Minibinder designs against a Streptomyces RloB family protein

The target is an RloB family protein from Streptomyces, possibly a single domain of it: MPVLVVCGARNTEPTYLRGLLASVGNRAVAVKIRICDDDPVSVVRHAIRQRDMARGHFHHVWCVLDVDEFAHLDEALRLAIDEDVEVALSNPCFELWLLLHFRDHRANISGYGQAKQHLAAHHPNYSKAAREFGFDRYRDGWPAAVERARKLARPGEEAKANPSSSMWRLVEEVVADQPRA

The starting minibinder is: NNYESIEEFIEEFEEEVEELIEETDDEEIIEELEELFSFVLEWFGQEVDDDEFAFMTGVFLERLRELREEIRRQ

The predicted pose of the binder on its target:
């Protein structure tokens, strides 16, 4: 049974995930990536609807969300908990997760603009609006990003911990090796 | 599931949905059939590879079969 991942943004997050999945062989789970470019409550409701319409054909359901850009984040997180939907939450934004591919960063990040400034040293001309993401830059760094993100916050505390990302939990699930026996 | 394309699947699925809607007066089942077809269109409105096509057509046909059986129990 595949894992469903619903991205709250149209470009970078789904393209990142597709690049990651293409770069990793022998994965234990298939992944279906959908886009819902909307407020966080709507993204979570969309994921619930897709799970329910698929009638148990998805093993696990994830939403990819940012702290920085959304009103009603607390409502979305509560709904996700109530409905057994996992959230990969980046504080303040997904670009913090991207930065961790290249280096540690523990200092507060005020928002997308500052995250982009830090990221520019490693990914010149990065733009979340660009159609071409270029996963190759991140290929070697994703295992270190998992390690760095895990140390930034306790699981479930990401909304209150700047900077942090629970993307490491999603990545570990979707890259897990298929058992040989 | 021997469909040559997404377009072929959608056309055949729509025809069966329309037939089933005509077979019942149950407004809740009619709404479920309409929602199911709307979901088919929404899903295939984004990029789909061959594995996803095979997987999702199976899901949609299973749901359609369940609704058909429900109509026949009436």
């Amino acid at each position: 049974m595949p894992v469903l991942v619903v991205c709250g943004a149209r470009n970078t997050e789904p393209t990142y995930l597709r690049g990651l999945l293409a770069s990793v062989g022998n994965r234990a789970v298939a992944v279906k990536i959908r886009i819902c470019d909307d407020d966080p409550v709507s993204v979570v409701r969309h994921a619930i609807r897709q799970r329910d319409m698929a009638r148990g054909h998805f093993h696990h359901v994830w939403c990819v969300l940012d702290v920085d850009e959304f009103a009603h984040l607390d409502e979305a997180l509560r709904l996700a908990i109530d409905e057994d939907v996992e959230v990969a939450l980046s504080n303040p934004c997904f670009e913090l997760w991207l930065l961790l591919h290249f280096r540690d960063h523990r200092a507060n990040i005020s928002g997308y603009g500052q995250a982009k400034q830090h990221l520019a040293a490693h990914h010149p001309n990065y733009s979340k609006a660009a159609r071409e993401f270029g996963f190759d830059r991140y290929r070697d760094g994703w295992p270190a990003a998992v390690e760095r993100a895990r140390k930034l916050a306790r699981p479930g505390e990401e909304a209150k911990a700047n900077p942090s990302s629970s993307m490491w939990r999603l990545v570990e699930e979707v890259v897990a090796d298929q058992p040989r026996a | 599931n021997n469909y040559e394309s997404i377009e072929e699947f959608i056309e055949e699925f729509e025809e069966e949905v329309e037939e089933l809607i005509e077979e019942t007066d149950d407004e809740e089942i009619i709404e479920e059939l309409e929602e199911l077809f709307s979901f088919v269109l929404e899903w295939f409105g984004q990029e789909v590879d061959d594995d996803e096509f095979a997987f999702m057509t199976g899901v949609f046909l299973e749901r359609l079969r369940e609704l058909r059986e429900e109509i026949r129990r009436q």

Every complex described here is a model, and every binding outcome is predicted from such models rather than measured.

The first design changes the binder's E to F at position 35, in helix 2, and Q to A at position 46, in the following loop. It ranks far lower than its parent, the starting design. E35 only grazes the target's R49 and M53, whereas Q46 rests against target R34 and I35 and hydrogen-bonds to the I35 backbone. Alanine cannot make that bond, which may matter, but the variant has no reliable placement. Neither replacement is kept.

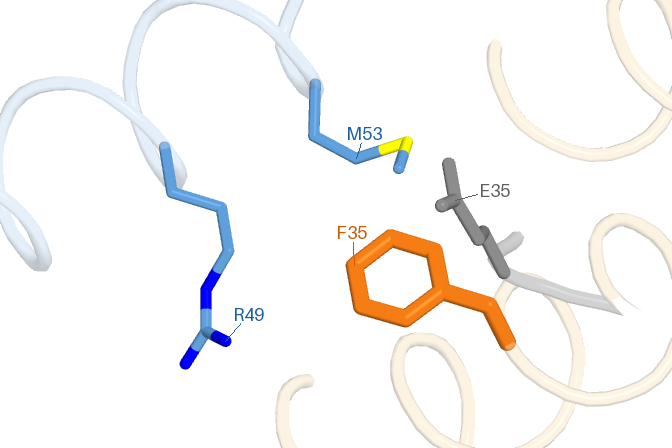
E to F at position 35, with the old side chain gray, the new one orange, and target R49 and M53 blue. The close-ups each come from a single predicted structure, whose polar contacts are dashed; the description keeps to bonds found in a majority of the models.

Two helix 3 replacements, E to R at position 52 and R to F at position 63, give much weaker predicted binding. In the parent, E52 touches target K32 and forms a salt bridge with R34, while R63 lies against target R55. The new contacts are uncertain, but an arginine at 52 could be repelled by its positive neighbours. The parent stays.

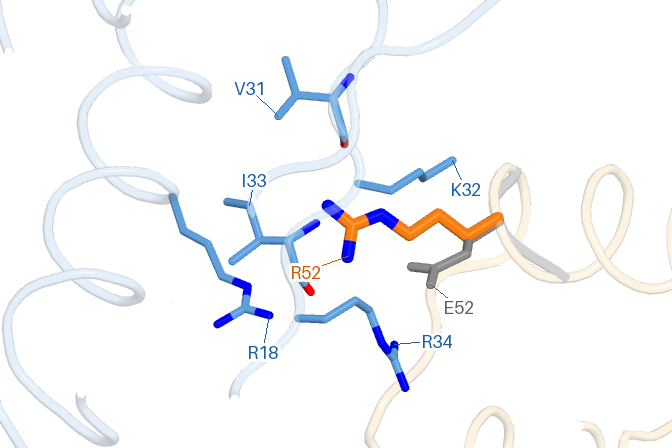
E to R at position 52, overlaid on the parent's pose near target K32 and R34.

With Q to F at position 46 and E to Y at position 62, in helix 3, the design scores far below the parent and is dropped. Phenylalanine cannot reproduce Q46's hydrogen bond to the target backbone, and tyrosine may disturb the bond from E62 to target H57. The model is too uncertain to show either effect.

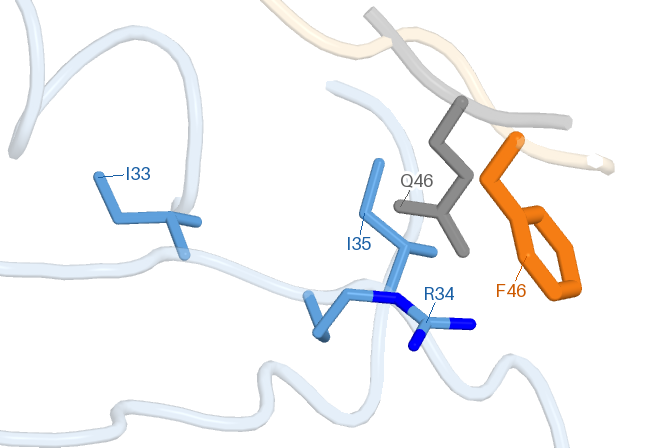
Q to F at position 46, with target I33, R34 and I35.

Next come F to W at position 39, in helix 2, and V to I at position 59, in helix 3. Predicted binding is much stronger. F39 leans on target Q50 and M53, while W39 covers M53 and A54 and hydrogen-bonds to Q50. I59 retains valine's contact with target H57, though not with A54. Elsewhere, binder E35 gains a salt bridge to R49 and binder E42 a hydrogen bond to Q50, while E52 loses its bridge to R34. Tryptophan's broad ring and NH donor plausibly suit this partly polar patch, although isoleucine may contribute. This design becomes the parent.

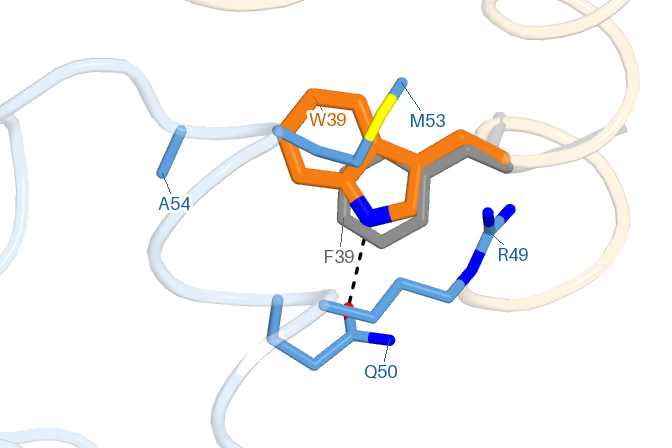
F to W at position 39, with target R49, Q50, M53 and A54.

Changing V to K at position 48, in the loop, and E to F at position 66, in helix 3, makes a design far inferior by the score. V48 brushes target R34, but K48 finds no lasting partner. F66 trades a salt bridge with target R55 for a glancing contact, and binder E42 loses its bond to Q50. Making the binder less negative probably suits this basic surface poorly. Both replacements are discarded.

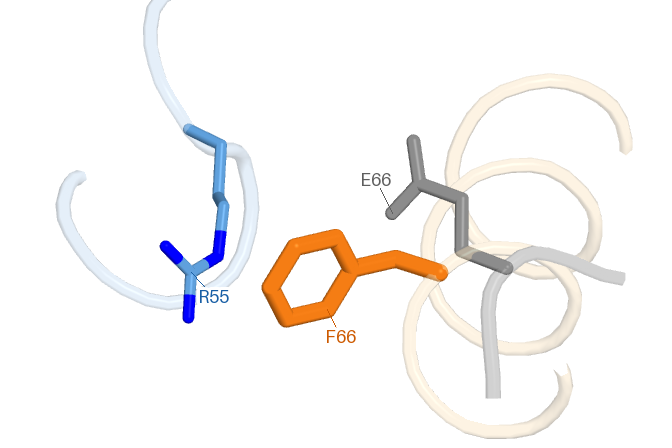
E to F at position 66, with target R55.

The pairing of D to N at position 51 and I to T at position 59, both in helix 3, ranks far lower and is set aside. The parent's D51 skims target K32, and its I59 sits against target H57. Losing a charge or some nonpolar surface could explain the result, but the variant cannot be positioned with confidence.

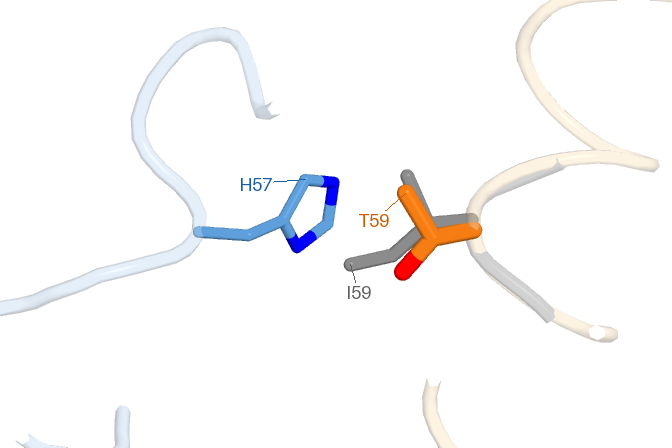
I to T at position 59, overlaid on the parent's pose beside target H57.

After E to Q at position 52 and R to N at position 63, the binder is predicted to bind much more weakly, so the parent stands. Q52 still touches target K32. N63 stays against target R55 without arginine's like charge and adds a hydrogen bond to the M53 backbone. Some packing is gained elsewhere, while binder E42 loses its bond to Q50. These contacts do not readily explain so large a drop.

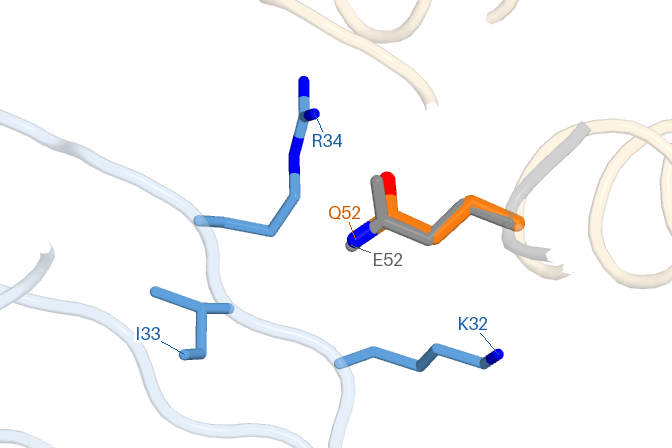
E to Q at position 52, with target K32, I33 and R34.

In helix 2, W to I at position 39 and W to K at position 43 together score far below the parent. The parent's W43 lies against target L4, R34 and F58, with a backbone hydrogen bond to R34 and another bond to Q50. No dependable arrangement emerges for the variant, perhaps because both large rings are gone and lysine brings positive charge toward R34. The tryptophans are retained.

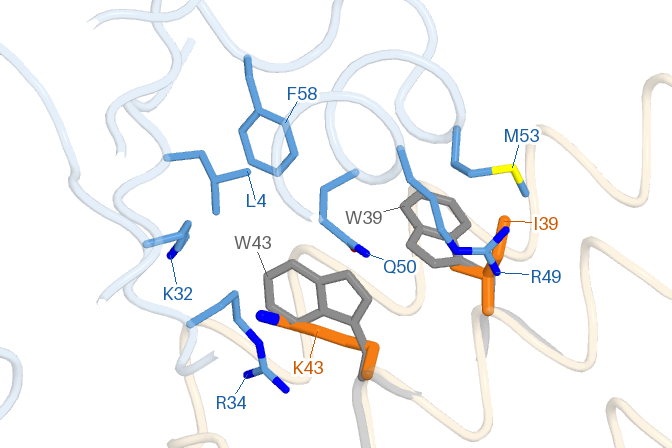
W to K at position 43 and W to I at position 39, overlaid on the parent's pose near target R34, Q50, M53 and F58.

A design with E to R at position 42 and W to Y at position 43 has much weaker predicted binding and is not kept. Its placement is unresolved. E42, in helix 2, pairs with target R49 and hydrogen-bonds to Q50, so arginine likely turns attraction into repulsion. Tyrosine may also fill the space of W43 less completely.

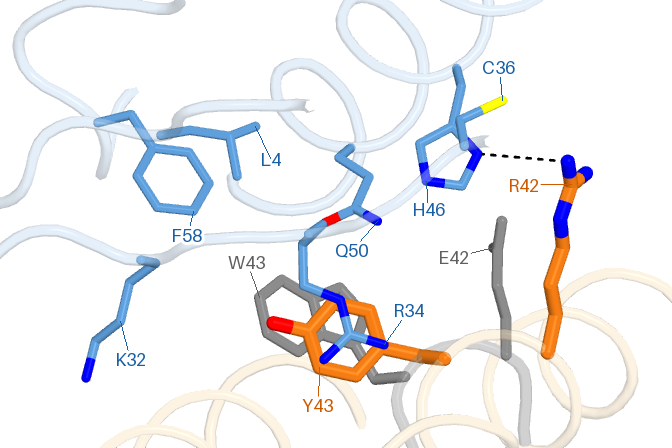
W to Y at position 43 and E to R at position 42, with target R34, H46, Q50 and F58.

Combining E to Q at position 42 with V to P at position 48 ranks far lower than the parent. Q42 hydrogen-bonds to target H46 and R49, but gives up the salt bridge and the Q50 bond. P48 has no stable contact, though binder Q46 and E52 gain interactions with R34. The missing charge or a stiffer loop may outweigh those gains, and the parent is unchanged.

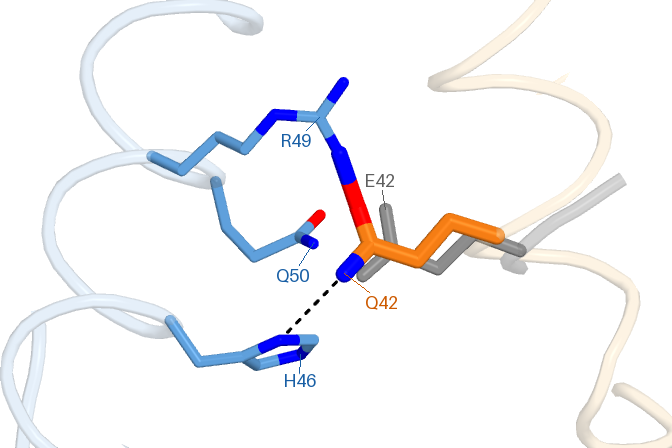
E to Q at position 42, with target H46, R49 and Q50.

The replacements Q to H at position 46 and E to D at position 52 prove far inferior by the score and are dropped. D52 keeps contact with target K32 and adds a salt bridge to R34. H46, however, hardly reaches R34 and loses I35, suggesting that a rigid ring cannot stand in for flexible glutamine. Binder E35 also loses R49 and M53, and W39 its bond to Q50.

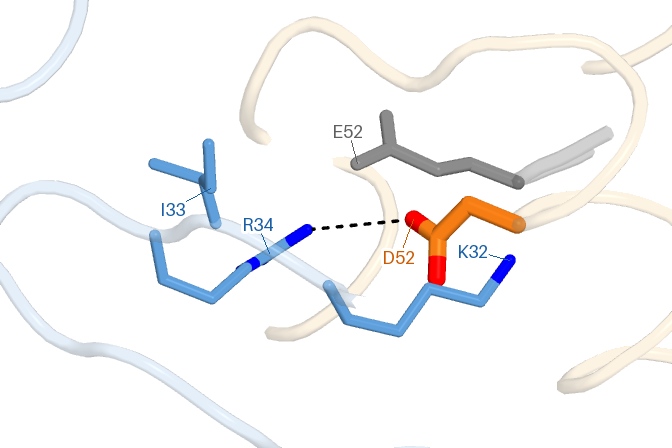
E to D at position 52, with target K32, I33 and R34.

With E to R at position 16, in helix 1, and W to F at position 39, predicted binding is much weaker. Neither residue at 16 engages the target steadily. F39 touches target Q50 and M53 without hydrogen bonding, and the links from binder E35 to R49 and E42 to Q50 disappear. Losing tryptophan is the likelier cause, though a distant charge effect is possible. The parent remains.

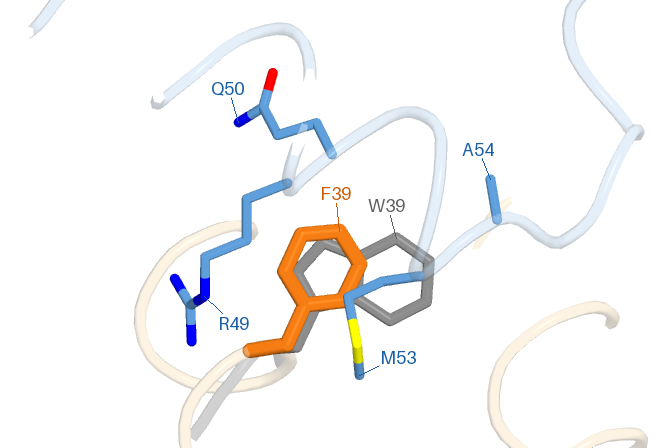
W to F at position 39, with target R49, Q50, M53 and A54.

A design carrying E to D at position 35 and E to D at position 52 scores above the parent. D35 preserves the salt bridge to target R49 and the contact with M53, while D52 adds a salt bridge to target K32. Binder F55 gains contact with H57 and loses F58. The shorter acids may hold their charges in better positions, but neither is tested alone, and D52 also appears in the low-ranking H46 design. Both replacements pass into the new parent.

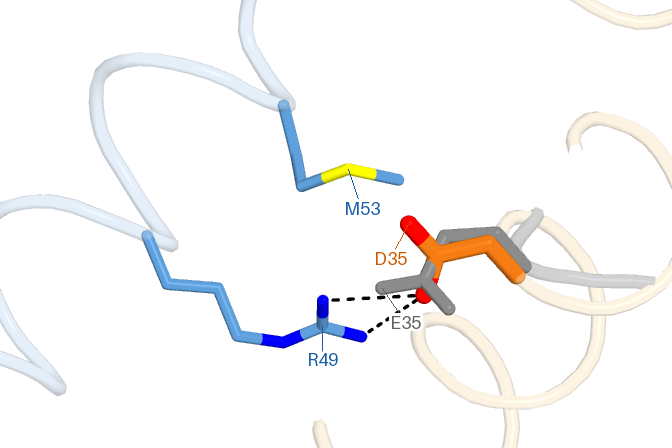
E to D at position 35, with target R49 and M53.

Next, W to H at position 39 and R to K at position 63 yield a design that ranks far lower and is discarded. H39 touches target R49 and M53 but lacks tryptophan's Q50 bond and A54 contact. K63 bonds to the M53 backbone, yet still holds a positive charge near R55. Binder D35 loses both partners, and W43 loses F58. Histidine may be too small to support this patch.

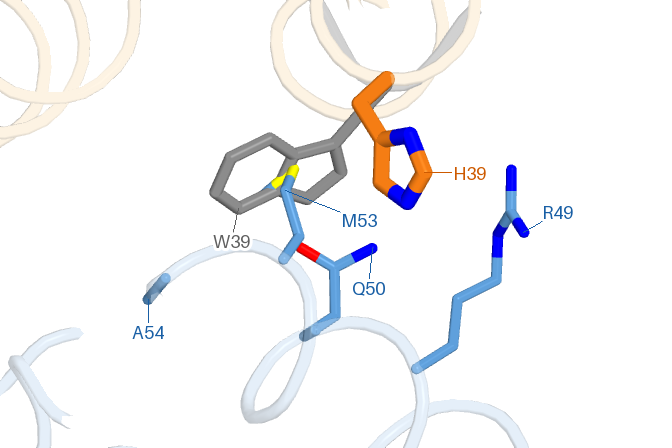
W to H at position 39, with target R49, Q50, M53 and A54.

With E to D at position 47, in the loop, and F to M at position 55, in helix 3, the design is predicted to bind much more weakly. Either acid at 47 only grazes target R34. M55 keeps target P2 and K32 but exchanges H57 for A30. Despite gains elsewhere, including a salt bridge from binder E32 to target R55, D35 loses its contacts and E62 its bond to H57. A flat ring at 55 may seat the helix better. Neither replacement is kept.

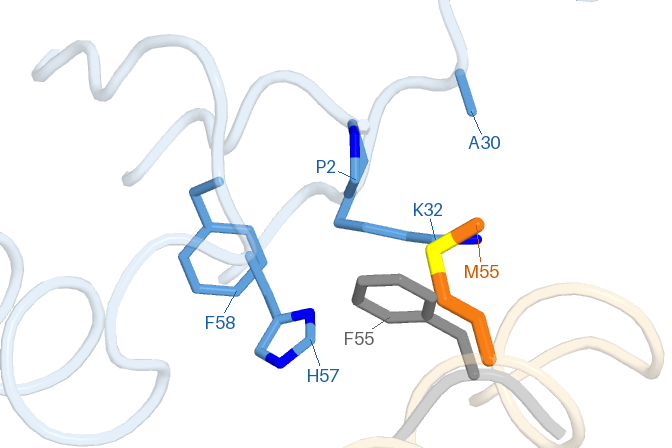
F to M at position 55, with target P2, A30, K32, H57 and F58.

The best design overall carries D35, W39, D52 and I59, has a confidently modeled interface and ranks far higher than the start: NNYESIEEFIEEFEEEVEELIEETDDEEIIEELEDLFSWVLEWFGQEVDDDDFAFMTGIFLERLRELREEIRRQ

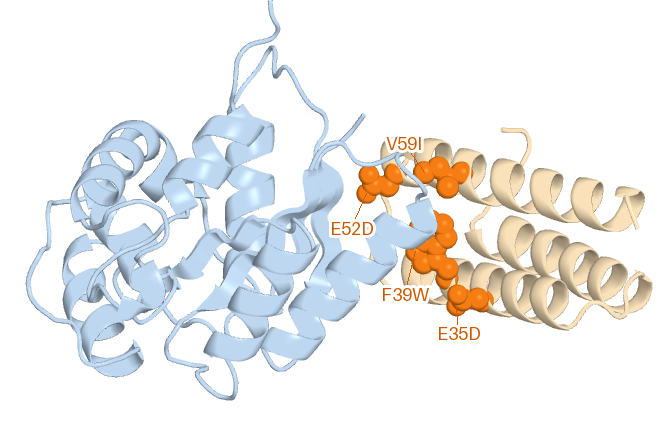
The final complex, with the target pale blue, the binder pale orange and side chains that differ from the start as orange spheres.

For this target, the predictions favor large aromatic side chains bordered by acids, although paired replacements leave individual contributions inferred. On the binder, tryptophan at 39 covers target M53 and A54 while bonding to Q50, and tryptophan at 43 meets R34, Q50 and F58. Phenylalanine at 55 and isoleucine at 59 supply nonpolar surface around target H57, and glutamine at 46 reaches the I35 backbone.

Around these, the models favor binder D35 and E42 facing target R49, D52 facing K32, E62 facing H57 and E66 facing R55. They disfavor designs that shrink the tryptophans, replace Q46 or F55, make position 59 polar, or neutralize or reverse the interface acids, even when new contacts appear elsewhere.